# Fitting a minibinder to a Vibrio DNA alkylation repair enzyme

A tryptophan, set among aliphatic side chains with charged residues nearby, marked the largely helical site on this target, a DNA alkylation repair enzyme from Vibrio. The binder was an 82-residue miniprotein with four helices. All structures and binding outcomes here were computed, not measured.

Target sequence, possibly a single domain: MHDWSLEVKQALEPLKNNDNAIFMKAYMRDQYAFYGIQSGPRRDALKTLFSKQHLPKLDELADIVDELWSLPQREYQLVAVDLLIKQKKVLPESFLHHVERWIRQSHGGTQ

Starting binder: EEEEELFEEFFGFDFDDLDEDEEEYIRAARRRARRLASGRNFDEAKDDLIRELREELKRSPSSFSYLIYLVAFFIDVAGLRQ

Structure prediction before any mutation:
């Protein structure tokens, strides 16, 4: 697992909130597991990782998103999308194959 | 309304780093994601999203930034479908 993905796990694991996790899971009709981390605290905890100096290299990006996508808690997929949004201007057109894969792997119908 | 604020509080993405001139793109992407997901089964909505991404890149390869917003918002609304 890439260091960036491990640091995301280390940043989010201490923030779990059981009451919020119960609410979020029910809100999403029990489709996902959640830590219960709200978007504000999630972004605050990851602020250093999303700084320009710490963003992953473009050639690692697809692997990092795959790692986050494979983790059980939905907050990791939300982080993966935030990372893609942060990098949106530098993504090559060939990245479309990765995006298609992640859309098909999203919860709620395939596999 | 209050439900939309609650959704953004828990599931919202980080659009704060975006240029001010992207505001209309963000609103358009959000509307399109909701339309793609509306009234369809989830697998059909995914297929339509992928088809739209491919067609839009053929028309305008420079629109990939906008398409990432579309995917982000689609994931928001797709999580609510069962």
């Amino acid at each position: 697992m890439h260091d960036w993905s491990l640091e995301v796990k280390q940043a989010l694991e201490p923030l779990k909130n059981n009451d919020n996790a119960i609410f979020m899971k029910a809100y999403m009709r029990d489709q996902y597991a959640f830590y219960g981390i709200q978007s504000g605290p999630r972004r605050d905890a990851l602020k250093t990782l999303f700084s320009k100096q710490h963003l992953p290299k473009l050639d690692e990006l697809a692997d990092i998103v795959d790692e986050l996508w494979s983790l059980p808690q939905r907050e990791y997929q939300l982080v993966a999308v935030d990372l893609l949004i942060k990098q949106k201007k530098v993504l090559p057109e060939s990245f479309l194959h990765h995006v298609e894969r992640w859309i098909r792997q999203s919860h709620g119908g395939t596999q | 309304e209050e439900e939309e604020e609650l959704f953004e509080e828990f599931f919202g993405f980080d659009f704060d780093d975006l240029d001010e001139d992207e505001e209309e793109y963000i609103r358009a992407a959000r509307r399109r994601a909701r339309r793609l997901a509306s009234g369809r089964n989830f697998d059909e909505a995914k297929d339509d999203l992928i088809r739209e991404l491919r067609e839009e890149l053929k028309r305008s390869p420079s629109s990939f930034s906008y398409l990432i917003y579309l995917v982000a918002f689609f994931i928001d609304v797709a999580g609510l479908r069962q």

Each trial introduced mutations into the template, meaning the best binder up to that point.

## Trial 1: F7L and R59E

F7L with R59E gave a poorer predicted binder than the starting template. In binder helix 1, Phe7 had rested against the target's Tyr27 and Met28, whereas leucine only grazed Tyr27. Binder position 59 made no lasting contact in either form, so the reduced packing was a plausible but unisolated cause.

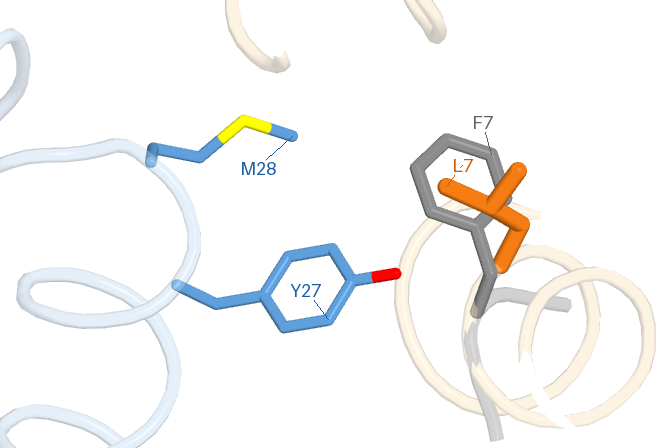
F7L beside target Tyr27 and Met28, with the old side chain gray, the new one orange and target residues blue. Here and below, any dashes link polar atoms that lie close in one sampled model; some don't hold up in repeat predictions, and the text doesn't count them.

## Trial 2: F42A, L49V and F64M

Together, F42A, L49V and F64M made a poorer predicted binder. In binder helix 3, Ala42 lost the target's Gly108 and Gly109, and Val49 scarcely reached its Ile103. In helix 4, Phe64 had covered target Leu91, Pro92, Phe95 and Leu96, of which methionine kept only Leu91. With packing thinned in several places, no single mutation could be blamed.

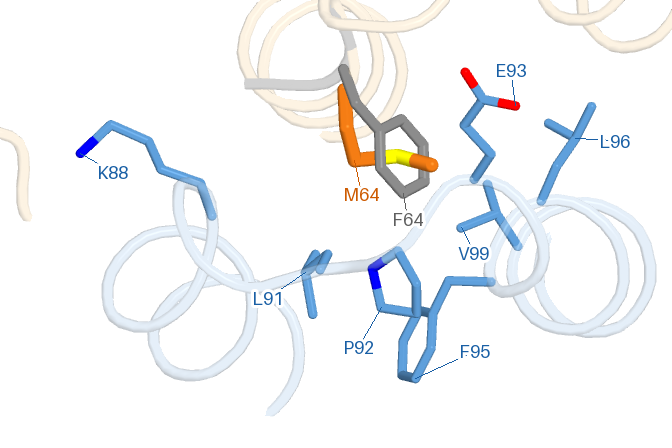
F64M near target Leu91, Pro92, Phe95 and Leu96.

## Trial 3: I75S

I75S alone produced a poorer predicted binder. Ile75, in binder helix 4, had leaned on the target's Trp69, while serine found no steady partner. The binder shifted, and helix 3 lost contacts with target Ile103, Ser106 and Gly108. Nonpolar bulk against the tryptophan probably helped hold the binder in position.

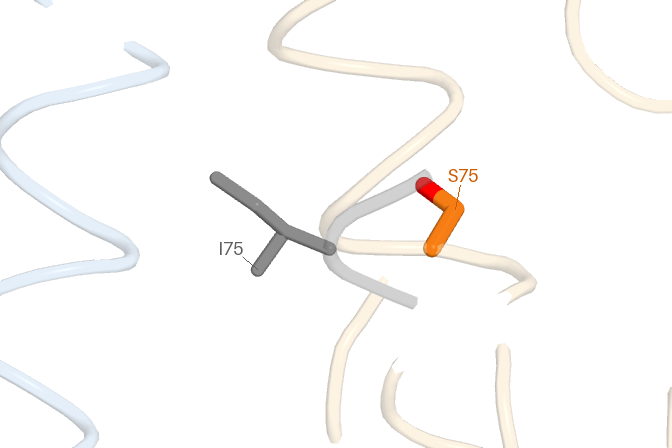
I75S, with the old binder laid onto the new pose and no target residue near enough to draw.

## Trial 4: F7P, F10L and Q82N

F7P, F10L and Q82N left predicted binding about level, and the template stayed. The binder's Pro7 kept target Tyr27 but lost Met28, and its Leu10 traded target Asn20 for Phe23. At the binder's tail, Asn82 left target Arg29 and hydrogen-bonded to Gln31 and the Gly108 backbone. Gains and losses may have cancelled.

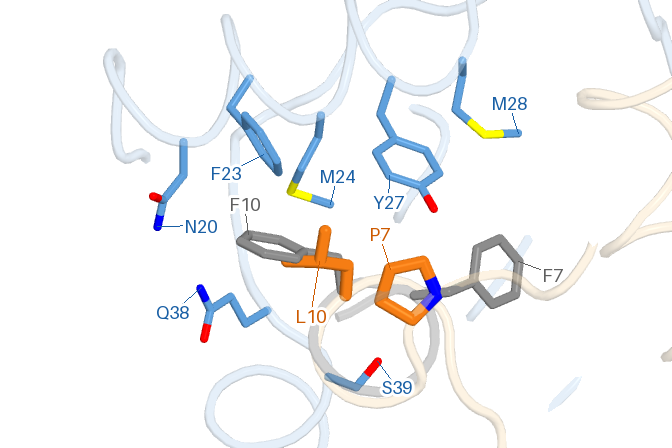
F10L and F7P near target Asn20, Phe23, Tyr27 and Met28.

## Trial 5: L18N and F64E

The design with L18N and F64E was a poorer predicted binder. Asn18, in a binder loop, gained a hydrogen bond to target Lys88, but Glu64 kept none of phenylalanine's contacts around target Leu91 and Phe95. A carboxylate is costly to bury among nonpolar groups, which may have outweighed the new bond.

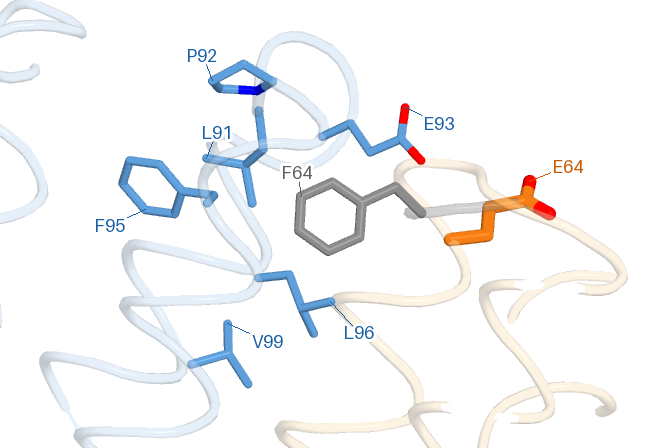
F64E beside target Leu91, Pro92, Phe95 and Leu96.

## Trial 6: L18F and P61K

Pairing L18F with P61K yielded a poorer predicted binder. The new loop phenylalanine only brushed target Lys88, which lost its hydrogen bond to binder Tyr69. In helix 4, Lys61 gave up proline's faint contact with target Glu93. These small changes did not clearly explain the result.

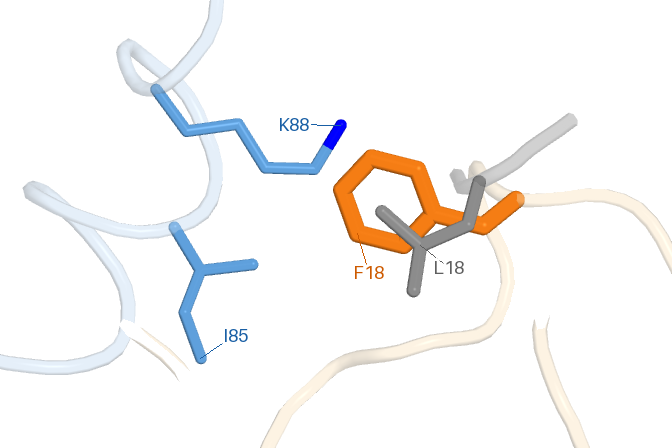
L18F near target Ile85 and Lys88.

## Trial 7: F7L and D43E

F7L, now with D43E, again made a poorer predicted binder. Binder Leu7 held target Tyr27 but not Met28, and Glu43 in helix 3 lost a glancing contact with target Thr110. Leucine may have suited position 7 poorly, although Met28 was also lost in trial 4 without a net penalty.

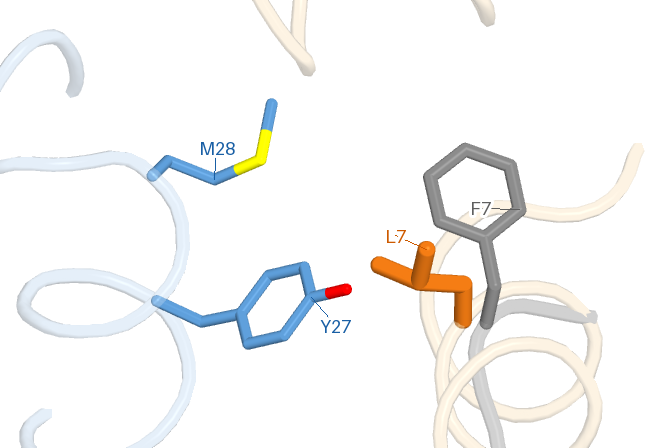
F7L beside target Tyr27 and Met28.

## Trial 8: E22R, R81A and Q82R

A poorer predicted binder resulted from E22R, R81A and Q82R. Glu22, in binder helix 2, had formed a salt bridge with target Lys88, which a positively charged arginine could not replace. At the tail, Ala81 and Arg82 merely skimmed target Arg29 and Tyr27, respectively. The whole binder moved, possibly because of the charge reversal, the altered tail or both.

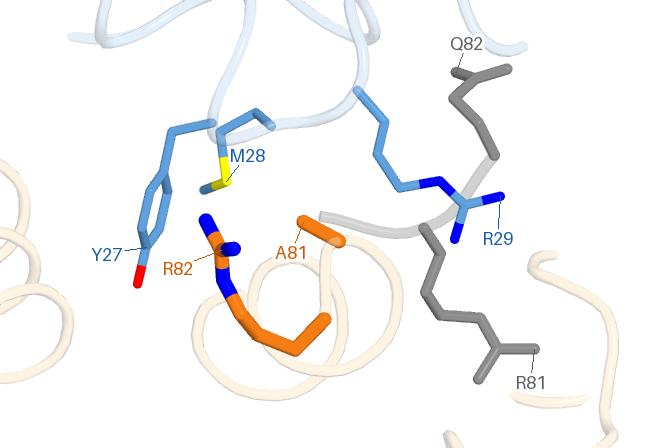
Q82R and R81A near target Tyr27, Met28 and Arg29, with the old binder laid onto the new pose.

## Trial 9: I50L, L53S and Q82L

I50L, L53S and Q82L gave a much poorer predicted binder. In binder helix 3, Leu50 kept target Glu100 and Ile103 but lost Arg104, and Ser53 no longer reached target Leu96. The binder's last residue moved from target Arg29 to Gln31. Removing hydrophobic cover from Leu96 probably contributed, though it was not tested alone.

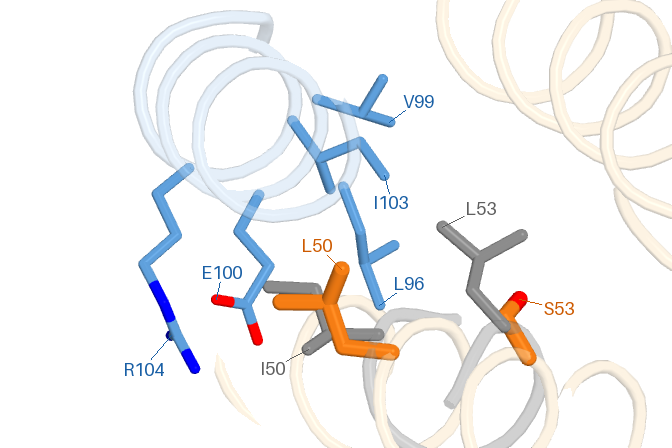
I50L and L53S facing target Leu96, Glu100, Ile103 and Arg104.

## Trial 10: L6D, K46I and R81Y

With L6D, K46I and R81Y, the design was a better predicted binder and became the template. Lys46, in binder helix 3, had touched target Ile103 and hydrogen-bonded to Thr110 and the Ser106 backbone. Isoleucine gave up those bonds and lay against Ile103 and Arg104, where a compact nonpolar group may have fitted better. Binder Asp6 still met target Phe23, and Tyr81 grazed target Arg29 instead of Gln31. The credit could not be divided among the mutations.

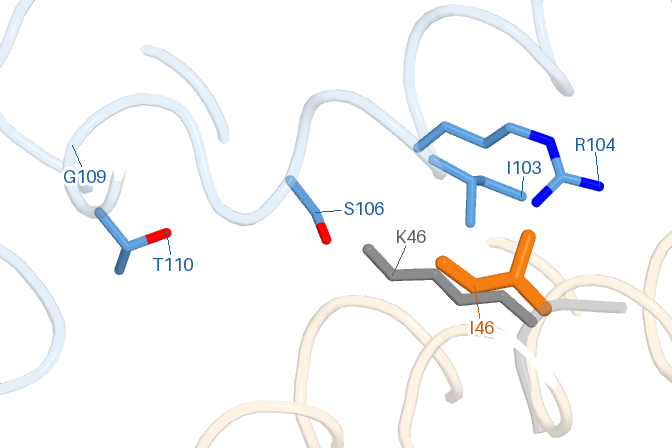
K46I among target Ile103, Arg104, Ser106 and Thr110.

## Trial 11: S65A

S65A was a poorer predicted binder than the new template. Ser65, in binder helix 4, had contacted the target's Lys88 and Lys89, and alanine retained only Lys88. Neighbouring Phe64 also lost target Pro92 and Val99. The hydroxyl may have suited this charged edge, even without a modelled hydrogen bond.

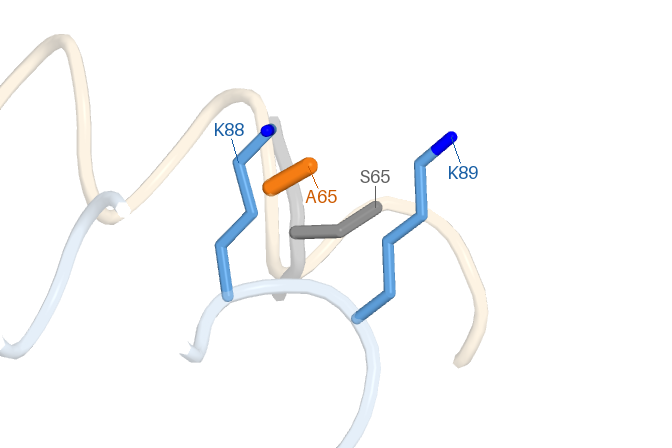
S65A beside target Lys88 and Lys89.

## Trial 12: E9Q, F10I and I50N

Combining E9Q, F10I and I50N produced a far poorer predicted binder. In helix 1, Gln9 lost glutamate's hydrogen bond and packing with target Gln38, and Ile10 lost target Asn20, though both backbones still bonded to target Ser39. Binder Asn50 remained against target Glu100. Asparagine and isoleucine can be awkward in helices, but the contacts did not account for so large a drop.

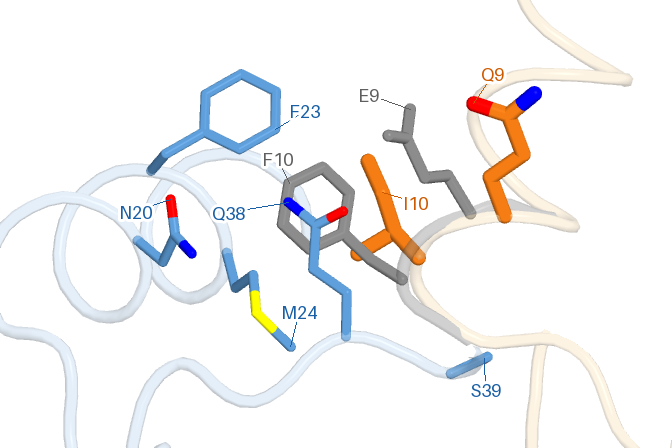
F10I and E9Q near target Asn20, Gln38 and Ser39.

## Trial 13: E8D, F42R and L80F

E8D, F42R and L80F led to a poorer predicted binder. Binder Asp8 gained a backbone hydrogen bond to target Ser39, and Arg42 stayed against target His107. In helix 4, Leu80 had nestled against target Tyr27 and Met28 with its backbone bonded to Arg29, whereas phenylalanine made only glancing contacts. The larger, rigid ring may have fitted less well.

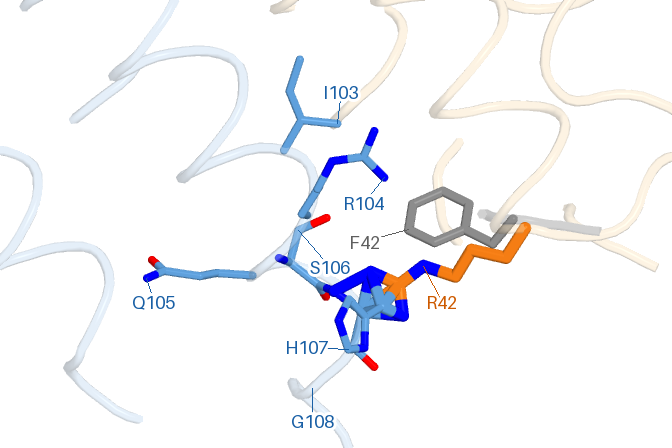
F42R near target Ile103, Arg104 and His107.

## Trial 14: F64M and D76N

F64M with D76N made a better predicted binder, and both were carried forward. Binder Met64 kept only target Leu91 from phenylalanine's broad footprint, while Asn76, like the aspartate before it, hardly touched target Met28 and Leu78. Elsewhere, binder Asp43 gained a salt bridge with target Arg104. Removing a charge near nonpolar residues may have helped, but neither mutation was isolated. Beside trial 2, the result showed that F64M could appear in either a gain or a loss.

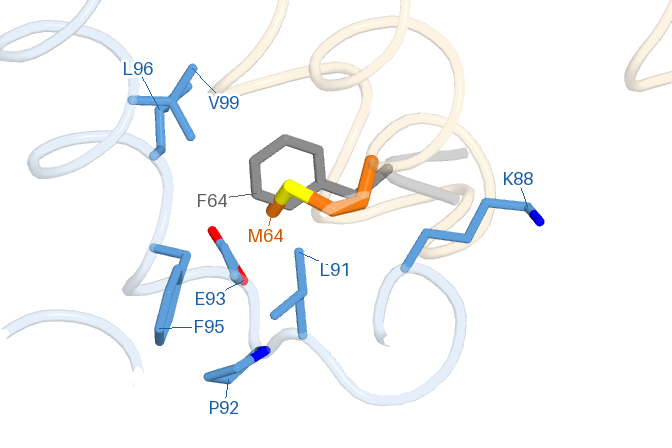
F64M near target Leu91, Phe95, Leu96 and Val99.

## Trial 15: F13L, E22Y and L53F

The F13L, E22Y and L53F variant was a much poorer predicted binder. The binder's loop residue 13 still met target Leu78, Val81 and Ile85, and Tyr22 lost only a faint contact with target Lys88. Phe53 kept target Leu96, but its binder neighbours Ile50 and Leu57 lost it. Crowding by the ring was possible, though the size of the decline remained unexplained.

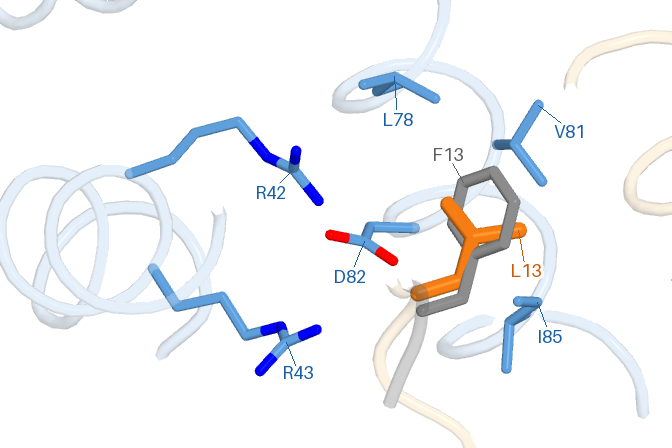
F13L facing target Leu78, Val81 and Ile85.

## Trial 16: F10L

F10L on its own gave a comparable predicted binder and was not kept. Leucine exchanged target Asn20 for Tyr27, preserving the contacts with Phe23, Met24 and Gln38 and the backbone bond to Ser39. Binder position 10 apparently did not require an aromatic ring.

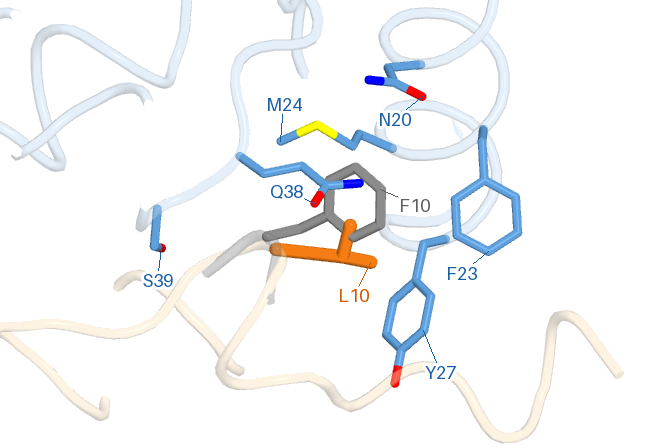
F10L among target Asn20, Phe23, Met24, Tyr27 and Gln38.

## Trial 17: E9K and F10L

E9K with F10L was neither a better nor a poorer predicted binder, so the template stood. Binder Leu10 behaved as in the previous trial, and Lys9 retained the backbone-to-backbone hydrogen bond with target Ser39. That bond needs no particular side chain, which probably explained why reversing the charge was tolerated.

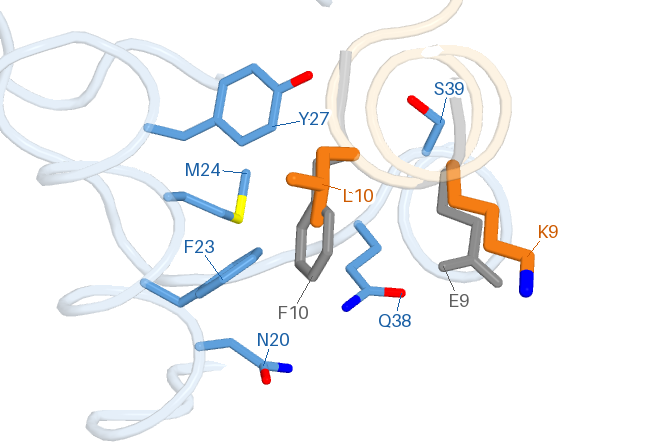
F10L and E9K near target Phe23, Met24, Gln38 and Ser39.

## Trial 18: L53M

L53M yielded a better predicted binder and was adopted. Methionine lay against target Leu96, as leucine had. Elsewhere, binder Phe42 gained target Ile103 and binder Val71 gained target Trp69, while binder Arg54 left Leu96. The flexible, unbranched side chain may have let helices 3 and 4 settle more closely onto the target.

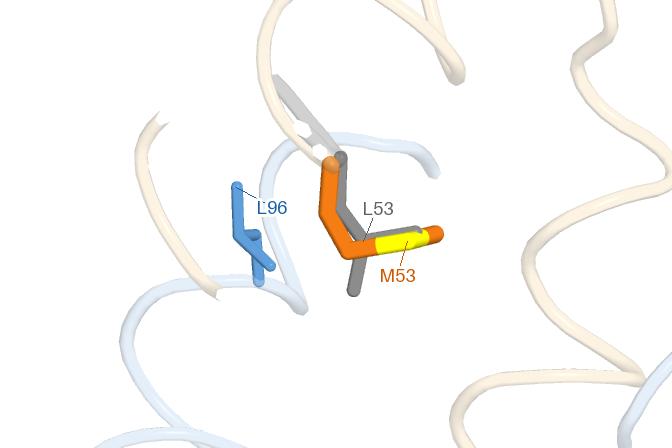
L53M beside target Leu96.

## The resulting design

The best design came from trial 18 and carried L6D, K46I, L53M, F64M, D76N and R81Y. It was a far better predicted binder than the start, with a confidently modelled interface.

Final binder: EEEEEDFEEFFGFDFDDLDEDEEEYIRAARRRARRLASGRNFDEAIDDLIREMREELKRSPSSMSYLIYLVAFFINVAGLYQ

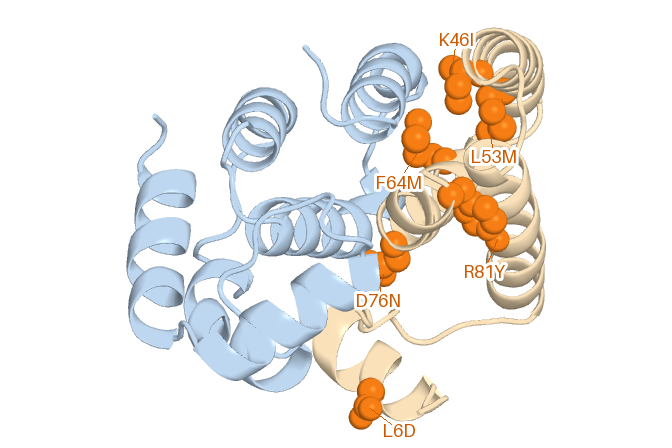
The final complex, with the target pale blue, the binder pale orange and side chains that differ from the start as orange spheres.

## What this target wants from a binder

The predictions favored a broad hydrophobic face. Binder Val71 and Ile75 met the target's Trp69, Phe42 and Ile46 covered its Ile103, and Ile50, Met53 and Leu57 surrounded its Leu96. Binder Phe13 and Ile68 shared target Ile85, while Phe7, Phe11 and Leu80 gathered around target Tyr27. Polar support came from binder backbone bonds to target Ser39 and from aspartates paired with target Lys88 and Arg104.

Single mutations gave the firmest guidance. On the binder, the predictions favored nonpolar bulk at position 75, methionine over leucine at 53 and serine over alanine at 65, and they accepted phenylalanine or leucine at 10. Combined mutations suggested isoleucine at 46 and 50, a nonpolar residue at 64 and a neutral one at 76, with either charge tolerated at 9.

The clearest thing to avoid was a small polar residue facing target Trp69. Less certainly, because other mutations accompanied them, the predictions disfavored serine or phenylalanine at binder position 53, glutamate at 64, leucine at 7, phenylalanine at 80 and a positive charge at 22, opposite target Lys88.